The target is a bacterial SCP orthologue domain-containing protein.

Target sequence: MPRRTIDDGDGRSALAAVQGGSTARADVATAVRWTLQRLAEDVPGNSVEVRVPPYAAVQAIPGPRHTRGTPPNVVETDAATWIALATGTLRWDEAVEAARVSASGSRADLTEFLPVRLAG

Starting nanobody, numbered sequentially along its chain: QWQLVESGGGLVQAGGSLRLSCTASGFTFPITLMGWYRQTAGNEREWVALITLLGSTEYADSVKGRFTISRDNAKNTVYLQMNSLKPEDTAVYYCTAVTFGSGRERYDYWGQGTPVTVSS

Folding the sequences together gives this model.
């Protein structure tokens, strides 16, 4: 069973604060961690690491883990980019075109999994 | 018109060190990831190391603790410091770069390779 580290109420509150203009470290950290947690819950697996330094990283998405001799499957963004992707205000294709994402490995494409399901 | 120019290869005795460098120029789209692969005779290219936009690094298990990748963003240059070299590190080392073009397609670019020979 997945273990939640951030309650949905707390996560939604932090996200709303950030969307309203908060740059407070606690709000950003909670929003990033919660949205990553939701991705991992909705699309569980170990094929891709989604990393938002310095706040969090999760494993997500079904499929094989890393194949020896190939780079690991990693998506890495800063917090502002991740929150924009997670909420849908920035599409994956826009983020990669603008060089706001590092994507290694053959499976590091989040197109099908964004925006993250944050309602309900 | 893009270029990836590797340098620093050569012959070295086991236990020795080499520093490879790779300078990128002439890319139309921003580089989002740089790294190194290597190829031994009769084998497929294998991944060695990568460095992300945010400066995070990843290494193949066979080189962890011995190799260090770094970058100089002002010079668009990536380095591979190879210490404690072993005969099995003998290979042609290829610099790589990743961009996403205007169609949001991933493009992987390869240098011509720089040979490294580690004698026993």
């Amino acid at each position: 069973m997945p273990r939640r580290t951030i309650d949905d109420g707390d996560g939604r509150s932090a996200l709303a604060a950030v969307q309203g203009g908060s740059t407070a470290r606690a709000d950003v950290a909670t929003a990033v961690r919660w949205t990553l947690q939701r991705l991992a819950e909705d699309v569980p697996g170990n094929s891709v690491e989604v990393r938002v330094p310095p706040y969090a990283a999760v494993q997500a998405i079904p499929g094989p883990r890393h194949t020896r001799g190939t780079p690991p499957n990693v998506v890495e963004t800063d917090a502002a980019t991740w929150i924009a992707l997670a909420t849908g205000t920035l599409r994956w294709d826009e983020a990669v075109e603008a060089a706001r994402v590092s994507a290694s490995g053959s499976r590091a494409d989040l197109t099908e999994f964004l925006p993250v399901r944050l309602a309900g | 018109q893009w270029q990836l120019v590797e340098s620093g290869g050569g012959l070295v005795q086991a236990g020795g060190s080499l520093r490879l460098s790779c300078t990128a120029s002439g890319f139309t789209f921003p580089i989002t990831l740089m790294g190194w692969y290597r190829q031994t005779a009769g084998n497929e290219r294998e991944w060695v190391a990568l460095i992300t936009l945010l400066g995070s690094t990843e290494y193949a298990d066979s080189v962890k603790g011995r190799f260090t990748i770094s970058r100089d963003n002002a010079k668009n240059t990536v380095y591979l410091q190879m210490n404690s070299l072993k005969p099995e590190d003998t290979a042609v080392y290829y610099c790589t770069a990743v961009t996403f073009g205007s169609g949001r397609e991933r493009y992987d670019y390869w240098g011509q390779g720089t040979p490294v020979t580690v004698s026993s």

All structures and binding effects described here, however plausible, are computed predictions and not measurements.

The first trial, Thr32→Ile in the binder's CDR1, is expected to hurt badly. Threonine rests against target Ala99, and its backbone hydrogen-bonds to target Ser102. Isoleucine trades the hydroxyl for hydrocarbon bulk, which may fit poorly, but the variant has no reliable pose to confirm this. The starting design remains the running best.

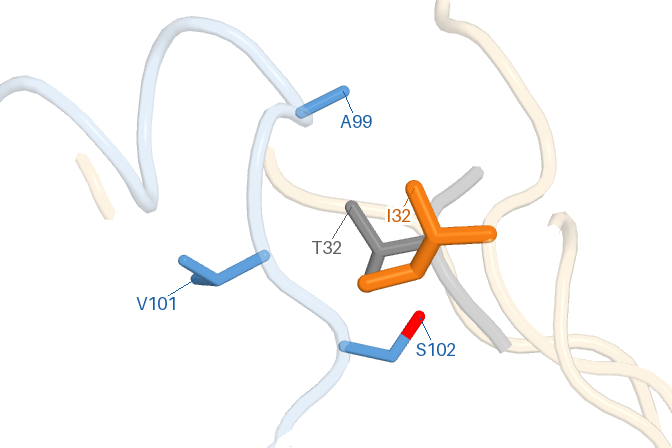
Thr32→Ile, with the old side chain in gray, the new one in orange, and target Ala99, Val101 and Ser102 in blue. In every panel, a dashed line is a polar contact in that particular model; the discussion ignores those that don't recur across predictions.

Phe100→Ile, in CDR3, is predicted to destabilize the complex greatly. The phenyl ring lies against target Val96 and Ala103, whereas the isoleucine variant cannot be placed with confidence. A smaller, branched side chain probably covers this nonpolar patch less well.

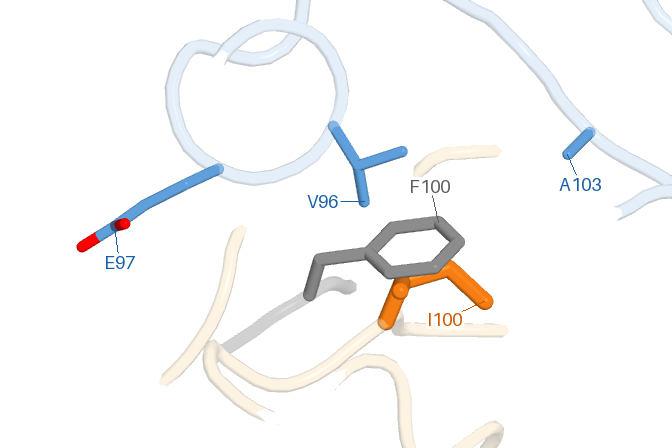
Phe100→Ile beside target Val96, Glu97 and Ala103.

In the same loop, Arg104→Gly comes out far behind in the prediction. Arginine leans on Asp93 in a target helix. Glycine removes that side chain and may loosen the loop, but the modelled arrangement is too uncertain to show the cause.

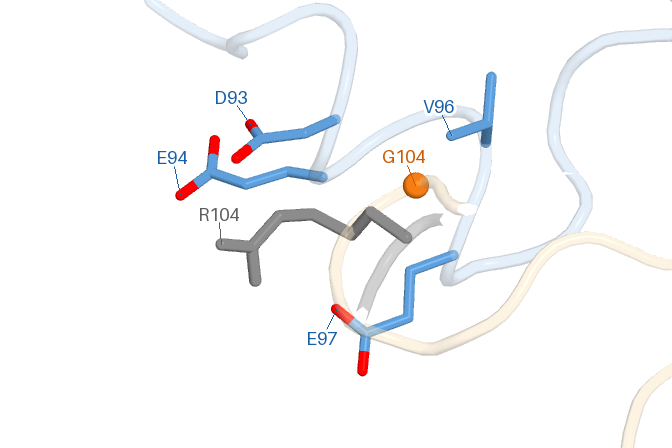
Arg104→Gly, laid onto the earlier pose, near target Asp93, Val96 and Glu97.

The CDR2 mutation Leu54→Phe is computed to be favorable. Leucine touches target Pro53 and Glu76; phenylalanine gives up Pro53 but spans Glu76, Thr77, Val101 and Ser102. Its broad, flat ring seems to cover enough surface to offset binder Leu53 losing contact with target Val101. This variant becomes the running best.

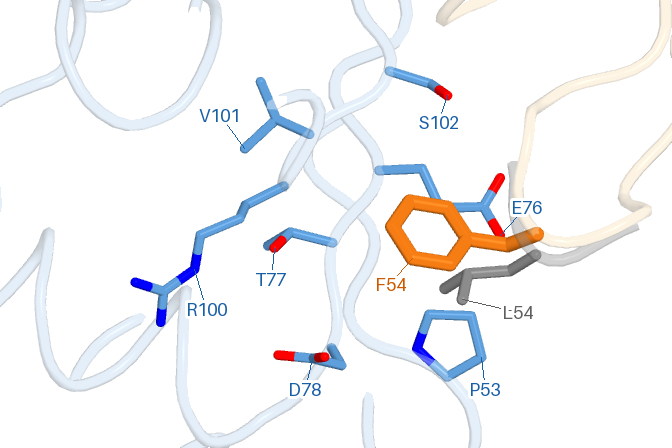
Leu54→Phe among target Pro53, Glu76, Thr77, Val101 and Ser102.

Phe54→Glu is computed to be strongly unfavorable. The ring is gone, and no dependable binding geometry emerges. A carboxylate here would plausibly be repelled by target Glu76.

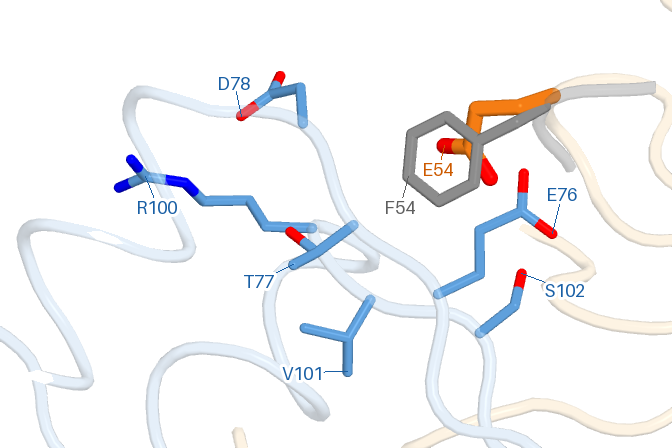
Phe54→Glu, superimposed on the earlier pose, with target Glu76, Asp78 and Val101.

Phe54→Asn falls far behind the running best in the prediction, again without a trustworthy pose. Asparagine is neutral, so charge cannot explain both losses. The site appears to prefer a large nonpolar surface, and Phe54 stays.

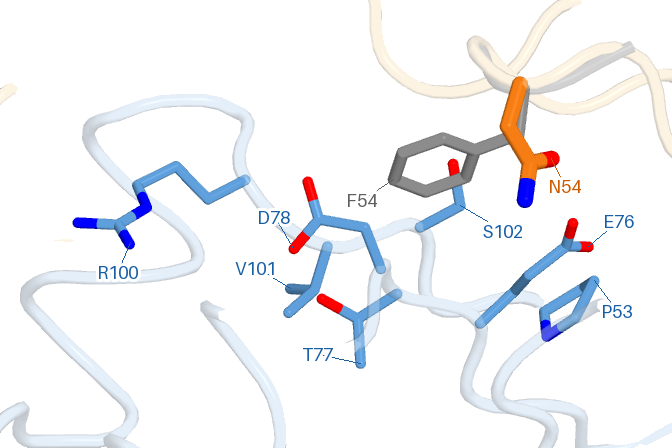
Phe54→Asn, overlaid on the earlier pose, with target Glu76, Thr77 and Val101.

Arg104→Gly, now tried alongside Phe54, is predicted to stabilize the complex greatly. In this background arginine contacts target Asp93 and Thr111 and forms a salt bridge with Asp109. Glycine only grazes target Asp93, Val96 and Glu97, but the backbone of binder Gly103 gains a hydrogen bond to Glu97. Shedding the side chain may let the loop settle against the helix, although the contacts do not explain why the same mutation fares so differently with Leu54. The running best now carries Leu54→Phe + Arg104→Gly.

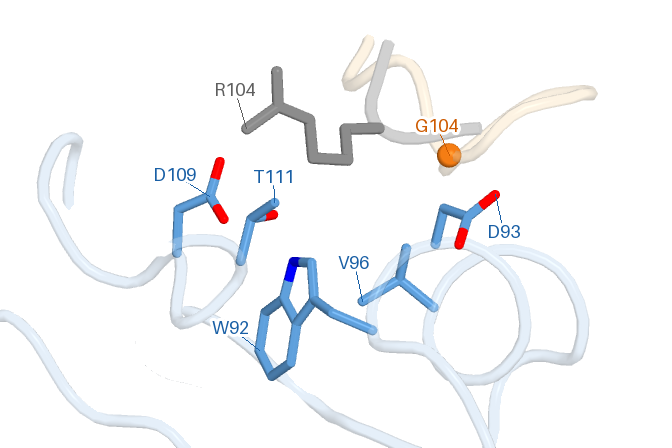
Arg104→Gly with target Asp93, Val96, Asp109 and Thr111.

Next door in CDR3, Gly103→Thr leaves the prediction essentially unchanged. The backbone hydrogen bond to target Glu97 gives way to a faint contact with Asp93, which suggests that this bond is dispensable. The running best keeps its glycine.

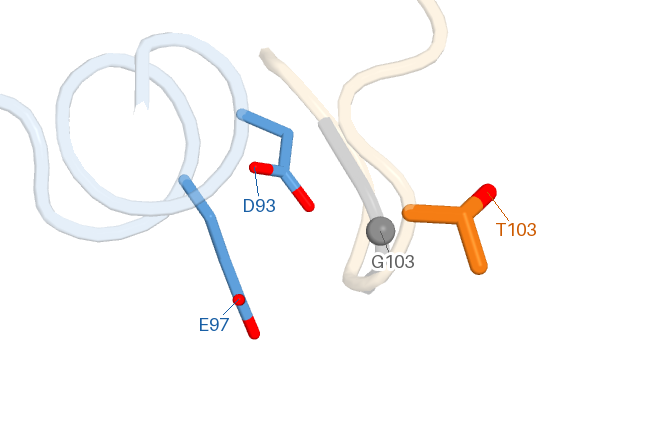
Gly103→Thr near target Asp93 and Glu97.

Gly103→Tyr is expected to hurt severely. Like threonine, tyrosine loses the bond to target Glu97 and merely brushes Asp93, but binder Thr32 also loses its backbone bond to target Ser102. The loop may have room for a small side chain but not for an aromatic ring.

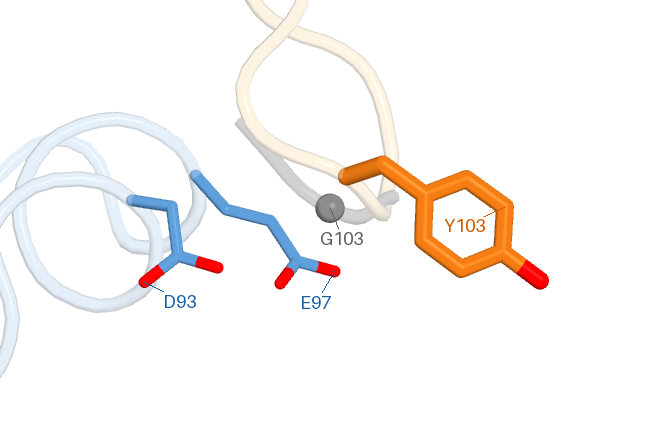
Gly103→Tyr near target Asp93 and Glu97.

In CDR2, Glu58→Tyr is predicted to be highly destabilizing. Glutamate forms a salt bridge with target Arg51 and sits against Pro72. Tyrosine keeps Pro72 and reaches Val74, but cannot pair charges with the arginine. Elsewhere, binder Leu50 and Arg106 gain contacts with target Ser104, while Thr32 loses its backbone bond. The added packing apparently cannot replace the salt bridge.

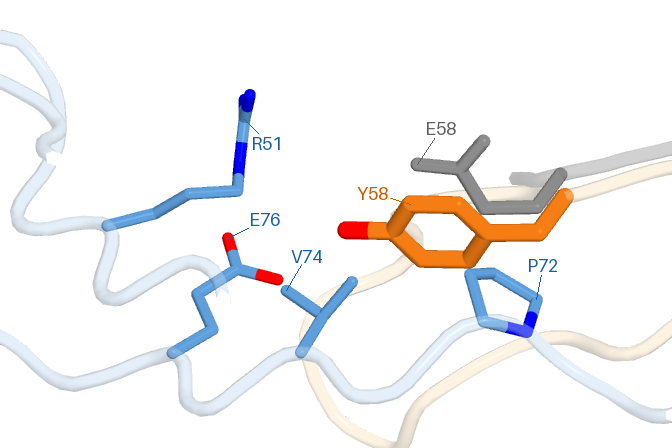
Glu58→Tyr with target Arg51, Pro72 and Val74.

With Gly104→Leu, the binder comes out far behind in the prediction. Glycine lies lightly along the target helix, while the leucine variant finds no convincing placement. Bulk at this point may keep CDR3 from approaching the helix.

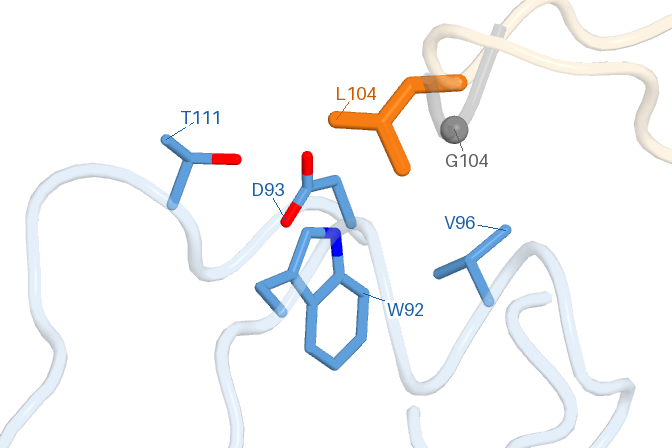
Gly104→Leu beside target Trp92, Asp93, Val96 and Thr111.

Ser56→Asp, in CDR2, is computed to be very unfavorable. Serine hydrogen-bonds to target Glu76. Aspartate would replace a hydroxyl donor with a negative charge facing another, a likely source of repulsion, though the variant's pose is unresolved.

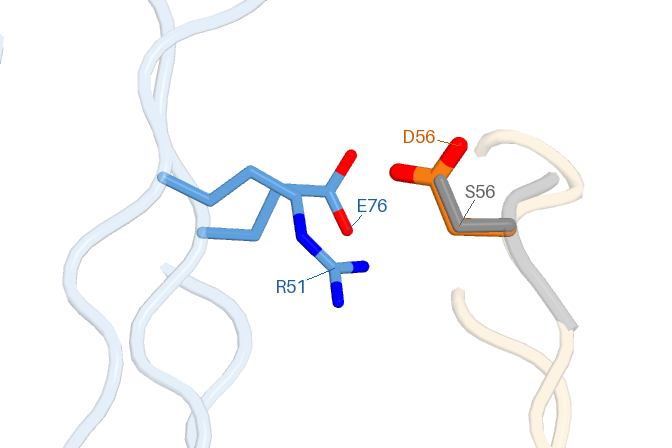
Ser56→Asp, laid onto the earlier pose, with target Arg51 and Glu76.

Glu58→Gly is expected to hurt a great deal. Both the salt bridge to target Arg51 and the contact with Pro72 vanish, and nothing lasting replaces them. Binder Thr32 also loses its backbone bond, and Phe54 slips off target Thr77. Large predicted losses with both a bulky and a minimal replacement point to the value of the charge.

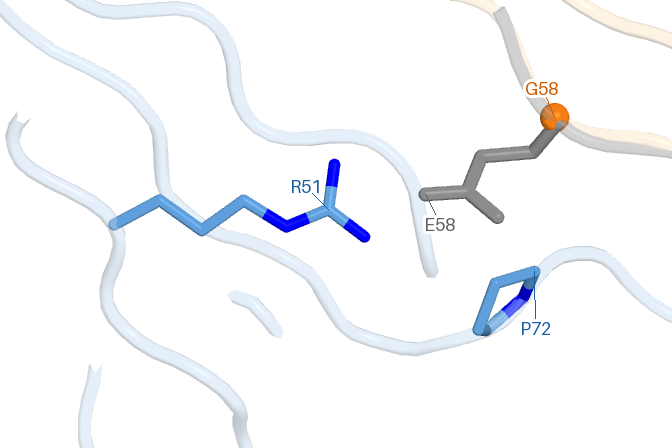
Glu58→Gly with target Arg51 and Pro72.

In CDR1, Pro30→Val comes out behind in the prediction. Either residue touches target Ala99, so the differences lie elsewhere. Binder Leu50 gains target Pro71 and Ser104, and Arg106 bonds to the Ser104 backbone, but Thr32 loses its backbone bond and Phe54 leaves target Glu76 and Thr77. Proline's rigid ring may help position the loops.

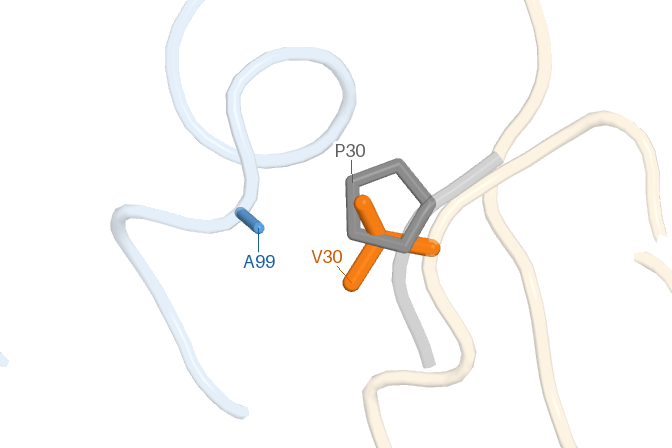
Pro30→Val next to target Ala99.

The CDR2 mutation Leu53→Tyr is predicted to destabilize the complex sharply. Leucine's backbone hydrogen-bonds to target Ser102, whereas tyrosine holds no consistent contact. Binder Leu50 gains target Pro71 and Arg106 gains Ser104, yet Thr32 again loses its bond and Phe54 parts from target Glu76 and Thr77. A second ring may unsettle the neighboring Phe54.

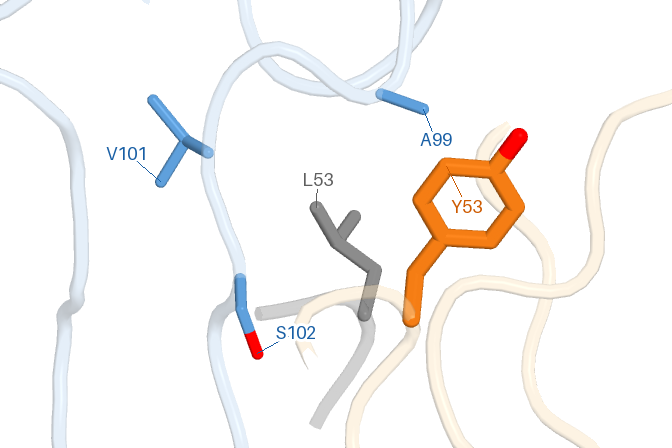
Leu53→Tyr with target Ala99, Val101 and Ser102.

Leu50→Gln, also in CDR2, is computed to be strongly unfavorable. Leucine only skims target Pro71 and Ser104. Glutamine adds a hydrogen bond to Ser104, while binder Phe54 loses target Thr77. The new bond may not repay the cost of stripping water from an amide.

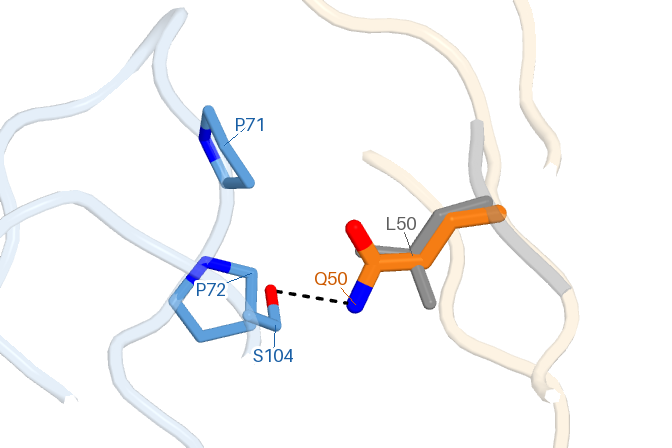
Leu50→Gln with target Pro71, Pro72 and Ser104.

Leu53→Asn is expected to help. The backbone bond to target Ser102 is exchanged for a hydrogen bond to the backbone of target Ala99, and binder Arg106 gains one to the backbone of Ser104. Binder Thr32 and Gly103 lose their bonds to target Ser102 and Glu97, respectively, so neither appears essential. A short amide seems well suited to the target's accessible main chain here, and Asn53 joins the running best.

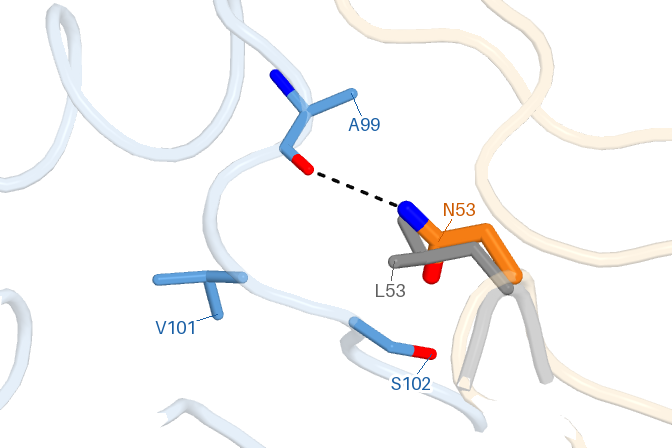
Leu53→Asn with target Ala99, Val101 and Ser102.

Gly104→Asp comes out far behind in the prediction. Where glycine scarcely meets target Asp93 and Val96, aspartate presses on Asp93 and hydrogen-bonds to Thr111, and binder Phe100 gains target Ala103. However, the new carboxylate lies close to target Asp109. Repulsion, perhaps together with added bulk, probably outweighs these gains, and Gly104 stays.

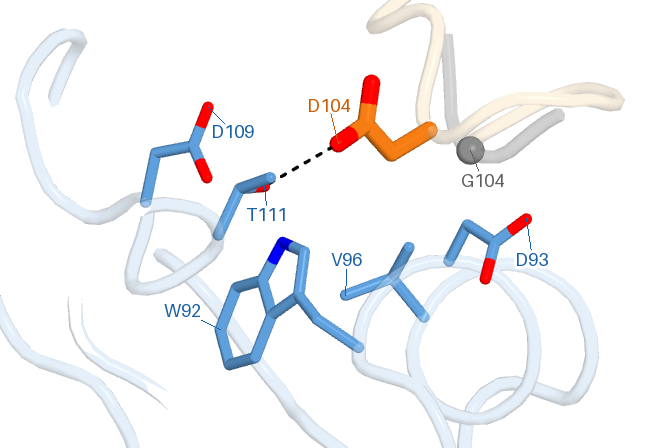
Gly104→Asp with target Asp93, Val96, Asp109 and Thr111.

The best design overall carries Leu53→Asn + Leu54→Phe + Arg104→Gly. It comes out far ahead of the start in the prediction, with a confidently modelled interface.

Final sequence: QWQLVESGGGLVQAGGSLRLSCTASGFTFPITLMGWYRQTAGNEREWVALITNFGSTEYADSVKGRFTISRDNAKNTVYLQMNSLKPEDTAVYYCTAVTFGSGGERYDYWGQGTPVTVSS

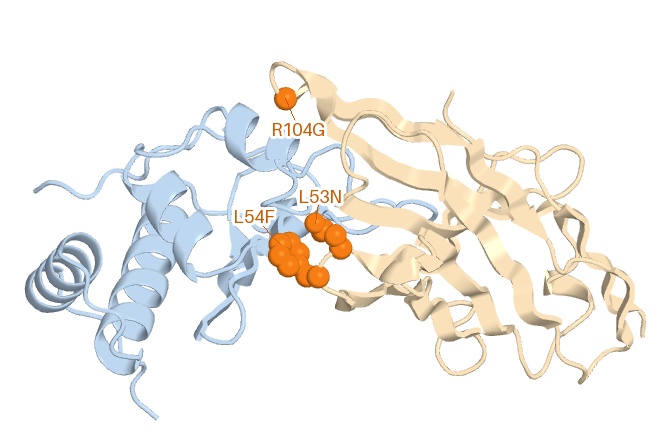
The whole final complex, with the target in pale blue, the binder in pale orange, and side chains that differ from the start as orange spheres.

Against this target, the predictions favor a CDR2 that combines packing with well-matched polar groups. That means an aromatic Phe54 across target Glu76, Thr77, Val101 and Ser102, a short amide at 53 for the Ala99 backbone, a hydroxyl at 56 for Glu76, an acid at 58 for Arg51, and a nonpolar Leu50 beside Pro71. In CDR1 they favor Pro30 and Thr32 against target Ala99. In CDR3 they favor aromatic Phe100 on target Val96, a small residue at 103 and, with Phe54 present, glycine at 104. The modelled interface also includes positions that no trial tests, notably framework Trp47 along target Gly69 to Pro72, and binder Arg106 bonding to the target backbone from Ala103 to Gly105.

The predictions disfavor acids at binder positions 54, 56 and 104, which face target carboxylates, as well as tyrosine at 53 or 103, leucine at 104, isoleucine at 32 or 100, and loss of the charge at 58. An extra hydrogen bond is not enough to recommend a mutation: its size, charge and polarity must also suit the site.